Mutational analysis of a minibinder against a Ferrimonas DUF4878 domain-containing protein

The target is a DUF4878 domain-containing protein from Ferrimonas.

Target sequence: MRHWLLLPLLLSLMACGPSPQQQRPERTAMRFFQALYVDEDVATAQSLVAPHLAELMAHYRLPSQIQRNLFGLRMTEVSLDITEINIDFFRRNSDGVEVLVQLAGYRGDQYLVEDRRVKLERIDNRWLISEFFDDPFNSGG

Starting binder sequence: SRHYRFNFQPDDETMRKFQRFMQLYERRGGRGMLRVLREVFGDDRDILDILYDLFGDVENDEEEREDVVDDMRRDYRRSLRELERERRQ

All structures are predicted, and each mutation's effect on binding is computed from them rather than measured.

The first variant, Asp53Gln/Glu64Ser, is predicted to weaken binding greatly. In the starting binder, Asp53 on helix 3 forms a salt bridge with target Arg122 and a hydrogen bond with target Trp127, while Glu64 on helix 4 pairs with target Arg24. The variant cannot be placed reliably on the target. Losing both charges is a plausible cause, though their effects cannot be separated.

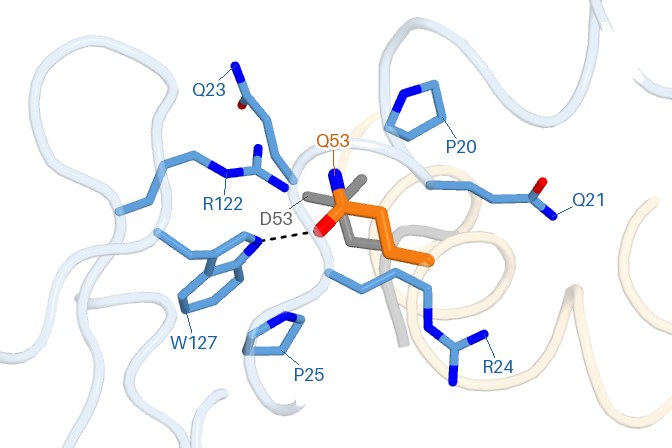
Asp53Gln, with the old side chain in gray, the new one in orange and target residues, including Arg122 and Trp127, in blue. Only one of the repeated predictions is pictured each time, with dashes for its possible hydrogen bonds; the description keeps to bonds found in a majority of the models.

With Thr14Val/Leu54Phe, predicted affinity decreases sharply, and no dependable complex emerges. Binder Thr14 only grazes target Phe89, whereas Leu54 on helix 3 nestles among target Pro25, Ile87 and Val97. An aromatic ring may be too bulky for this hydrophobic site, although Thr14Val could also contribute.

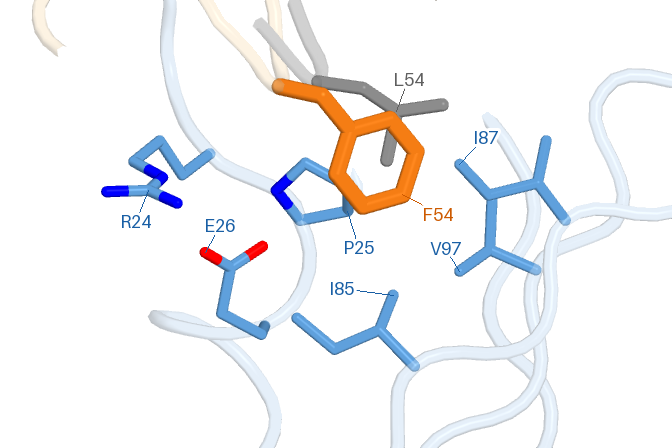
Leu54Phe beside target Pro25, Ile85, Ile87 and Val97.

Gln9Pro/Asp49Gln is predicted to strengthen binding, and this variant becomes the working design. In the loop after the binder's strand, Gln9 touches target Phe90, whereas Pro9 lies against both Phe89 and Phe90. Binder Pro10 also gains contact with Phe90, and binder Asn7 adds a backbone hydrogen bond to Phe89. On helix 3, Gln49 rests against target Arg122, which Asp49 hardly reaches. Proline may stiffen the loop against the aromatic rings, but neither mutation is tested alone.

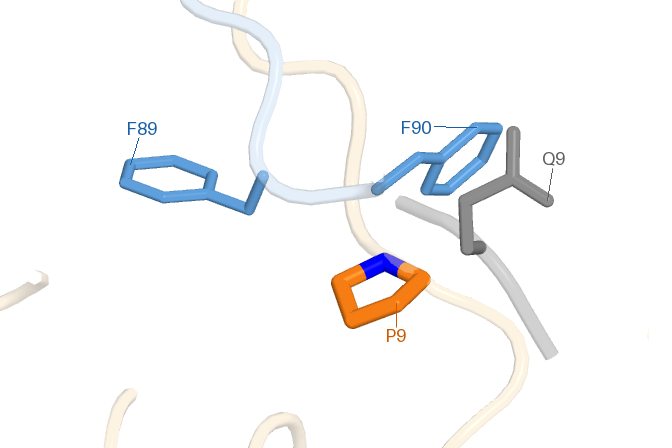
Gln9Pro with target Phe89 and Phe90.

Phe18His/Asp53Asn brings a large decrease in predicted affinity and leaves the binding mode uncertain. Binder Phe18 on helix 1 ordinarily meets target Phe89, and histidine is a more polar partner for that ring. Asparagine keeps the shape of Asp53 but lacks the charge that attracts target Arg122. Either change could matter.

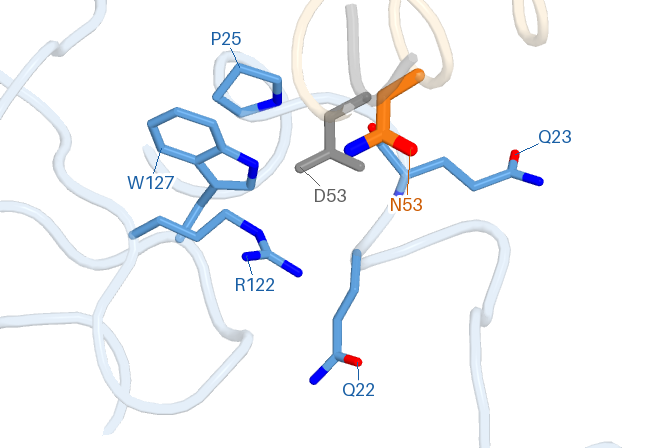
Asp53Asn, with the variant superimposed on the earlier design's pose, near target Arg122 and Trp127.

Gln49Ser/Asp53Asn is predicted to weaken binding. Ser49 makes a hydrogen bond to target Arg122, but Asn53 loses the salt bridge to that residue and the hydrogen bond to target Trp127, although it still touches the ring. Binder Ile50 also parts from target Asp95 and Trp127. Every variant lacking Asp53 so far fares worse, which suggests that the carboxylate matters, though each carries a second mutation.

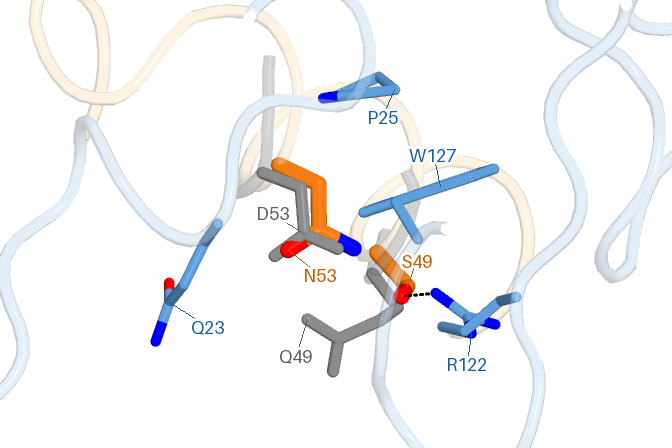
Gln49Ser/Asp53Asn near target Arg122 and Trp127.

Predicted affinity increases with Ile50Leu, which joins Gln9Pro/Asp49Gln in the working design. This helix 3 residue stays against target Trp127 and exchanges contact with target Asp95 for Phe89. Leucine branches farther from the backbone, which may fit it better between the two aromatic side chains. Elsewhere, binder Asn7 gains a hydrogen bond to the backbone of target Ile87, while binder Ile47 loses contact with Phe89.

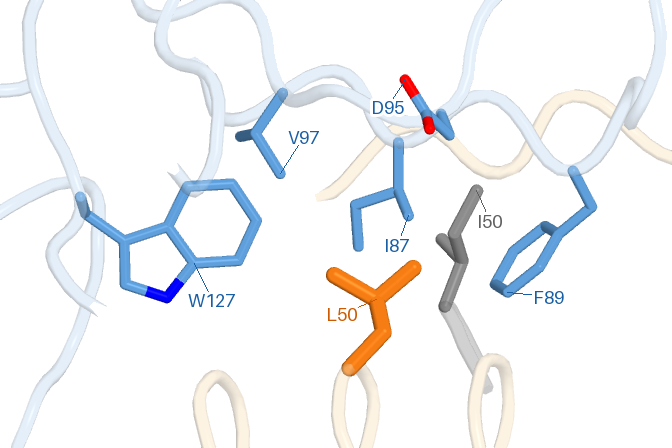
Ile50Leu among target Ile87, Phe89, Asp95, Val97 and Trp127.

Met33Val decreases predicted affinity. Neither side chain at this helix 2 position contacts the target consistently. Binder Leu54 loses touch with target Pro25, but other contacts appear, including a hydrogen bond from binder Tyr4 to target Glu26, so the interface offers no clear explanation. Valine may suit the binder's helix less well.

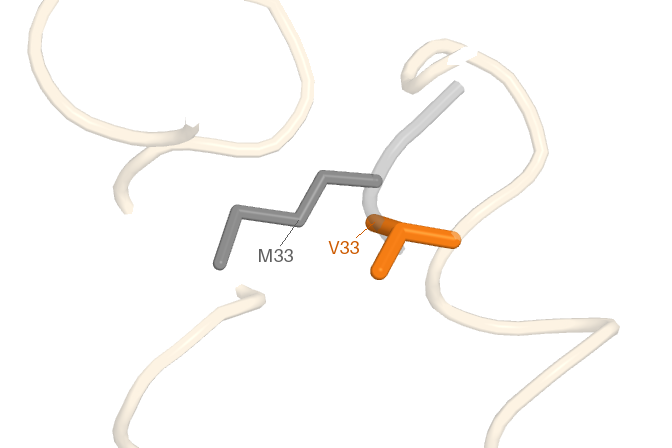
Met33Val, with no target residue close enough to be drawn.

Arg87Leu leaves predicted affinity essentially unchanged and is not carried forward. The position lies near the binder's C terminus on helix 4, where neither residue engages the target.

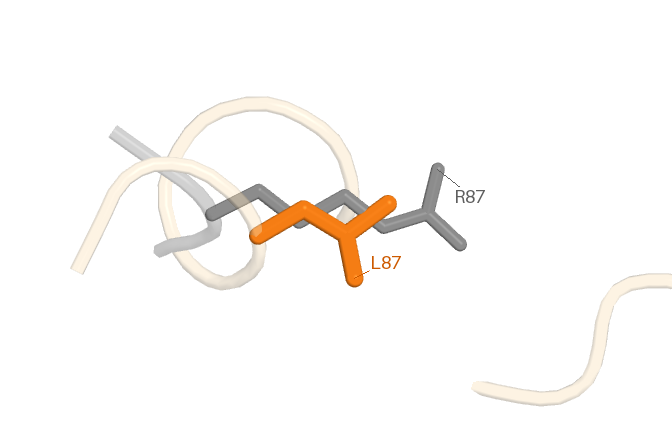
Arg87Leu, with no target residue within drawing range.

For Tyr52Glu, predicted affinity stays about the same, and tyrosine is retained. Tyr52 on helix 3 lies along the target loop formed by Pro18, Ser19 and Pro20, while glutamate makes no lasting contact. That packing therefore appears to contribute little.

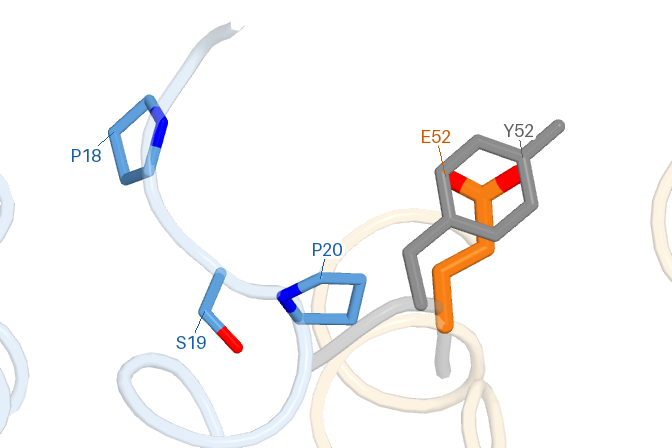
Tyr52Glu beside target Pro18, Ser19 and Pro20.

Leu54Pro is predicted to weaken binding severely. Pro54 still touches target Pro25 and Ile87 and adds a backbone hydrogen bond to target Arg24, although binder Asn7 loses its added bond to Ile87. These changes hardly account for so large an effect. Proline lacks an amide hydrogen and may distort helix 3, besides filling the hydrophobic site less fully.

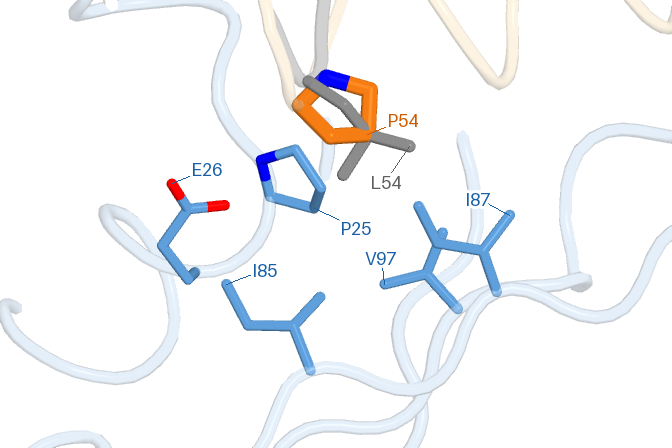
Leu54Pro near target Pro25, Ile87 and Val97.

Tyr52Lys has no appreciable effect on predicted affinity and is not adopted. Like glutamate, lysine gives up the contacts with target Pro18, Ser19 and Pro20. Tolerance of either charge supports a peripheral role for this position.

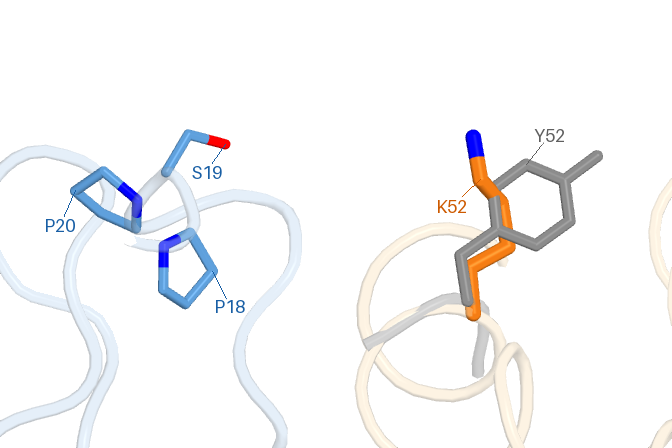
Tyr52Lys alongside target Pro18, Ser19 and Pro20.

Predicted affinity holds steady with Arg2His, and the working design keeps arginine. Just before the binder's strand, Arg2 forms a salt bridge with target Glu26 but also sits near the like-charged target Arg24. Histidine loses both interactions, keeps contact with target Ile85 and adds target Ile82 and Thr83. The gains and losses may roughly cancel.

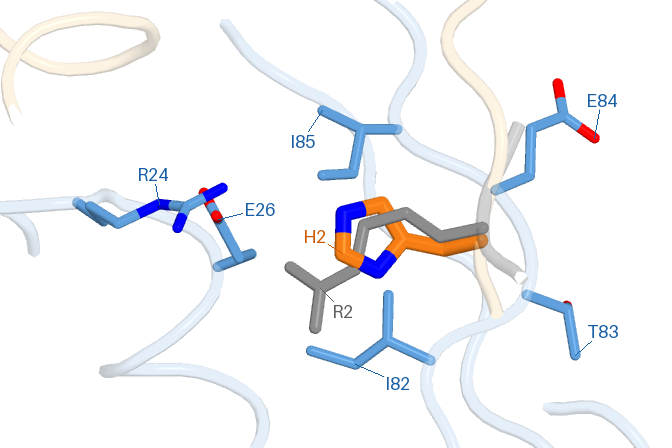
Arg2His with target Arg24, Glu26, Ile82, Thr83 and Ile85.

Arg5Asp is predicted to weaken binding. This strand residue keeps its backbone pairing with target Ile85 and Ile87, and aspartate adds a hydrogen bond to target Asn86. However, it also brings a negative charge close to target Glu84, and binder Asn7 loses its added bond to Ile87. Repulsion may outweigh the gains, which include a salt bridge between binder Asp11 and target Arg92.

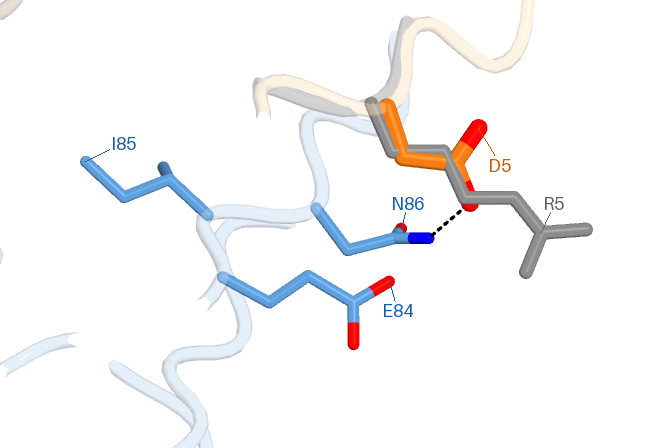
Arg5Asp beside target Glu84, Ile85 and Asn86.

With Phe55Tyr, predicted affinity decreases greatly. Phe55 on helix 3 only brushes target Ile87, and tyrosine has no persistent target contact, so direct interactions do not explain the drop. The added hydroxyl may be poorly accommodated in the binder's own hydrophobic packing.

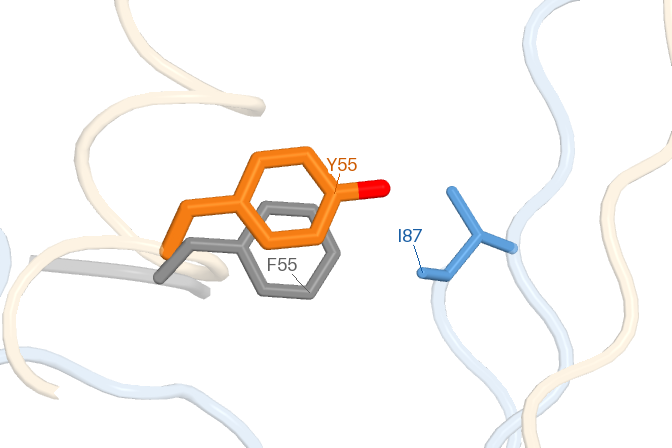
Phe55Tyr near target Ile87.

Pro10Asp/Ser79Ala makes little difference to predicted affinity and is not kept. Asp10 gives up the proline's contact with target Phe90, and binder Phe8 loses contact with target Phe89. Position 79 on helix 4 engages the target in neither form. The lost loop contacts seem dispensable, unless Ala79 compensates indirectly.

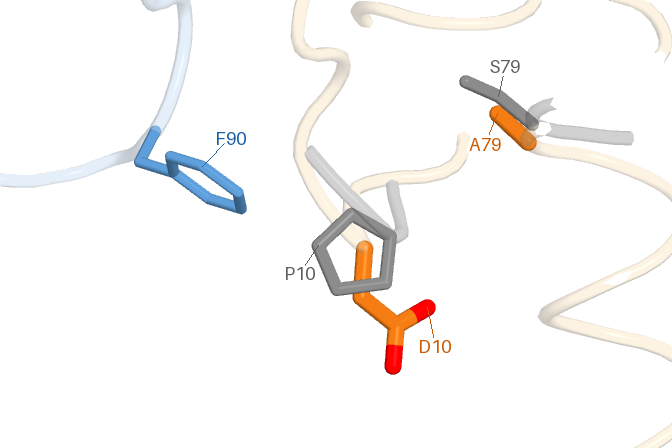
Pro10Asp/Ser79Ala, shown with target Phe90.

Leu51Phe decreases predicted affinity. Both side chains reach from helix 3 to target Phe89, but in the variant binder Asn7 loses its added bond to target Ile87, and binder Lys17 approaches the like-charged target Arg92. The larger ring may nudge the binder out of its preferred position.

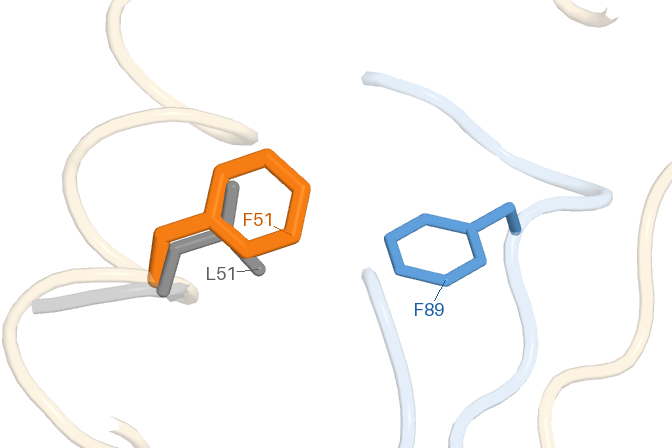
Leu51Phe next to target Phe89.

The best design overall is Gln9Pro/Asp49Gln/Ile50Leu, which has a confidently modelled interface and much higher predicted affinity than the starting binder.

Final binder sequence: SRHYRFNFPPDDETMRKFQRFMQLYERRGGRGMLRVLREVFGDDRDILQLLYDLFGDVENDEEEREDVVDDMRRDYRRSLRELERERRQ

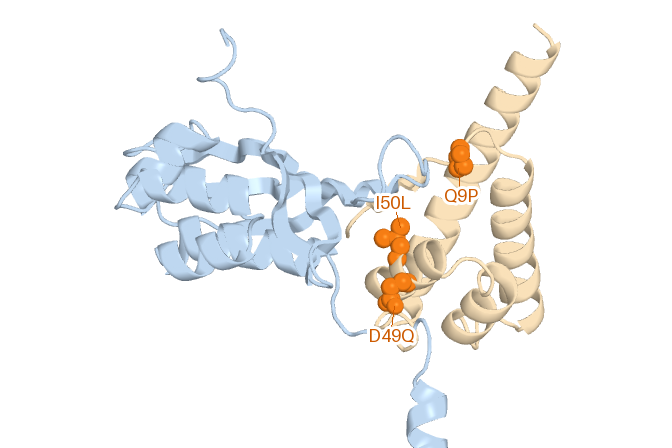
The final complex, with the target in pale blue, the binder in pale orange and the Gln9Pro/Asp49Gln/Ile50Leu side chains as orange spheres.

The predictions favor a binder whose strand, through residues 3, 5 and 7, pairs with the target backbone from Thr83 to Phe89, with arginine rather than aspartate at position 5 near target Glu84. Target Phe89 is surrounded by nonpolar binder residues, including Phe18 and Pro9, the latter favored together with Gln49. On helix 3, the preferred arrangement is leucine at positions 50, 51 and 54, facing target Pro25, Ile87, Phe89 and Trp127, with phenylalanine retained at 55. Acidic binder residues appear to suit the target's arginines, with Asp53 facing Arg122 and Glu64 facing Arg24, although this evidence comes from paired mutations.

Binder positions 2, 10, 52, 79 and 87 tolerate the substitutions tried. The predictions argue against neutralizing Asp53, enlarging Leu51 or probably Leu54 to phenylalanine, and placing proline at 54. They also disfavor tyrosine at 55 and valine at 33, even though these positions have little or no direct contact with the target.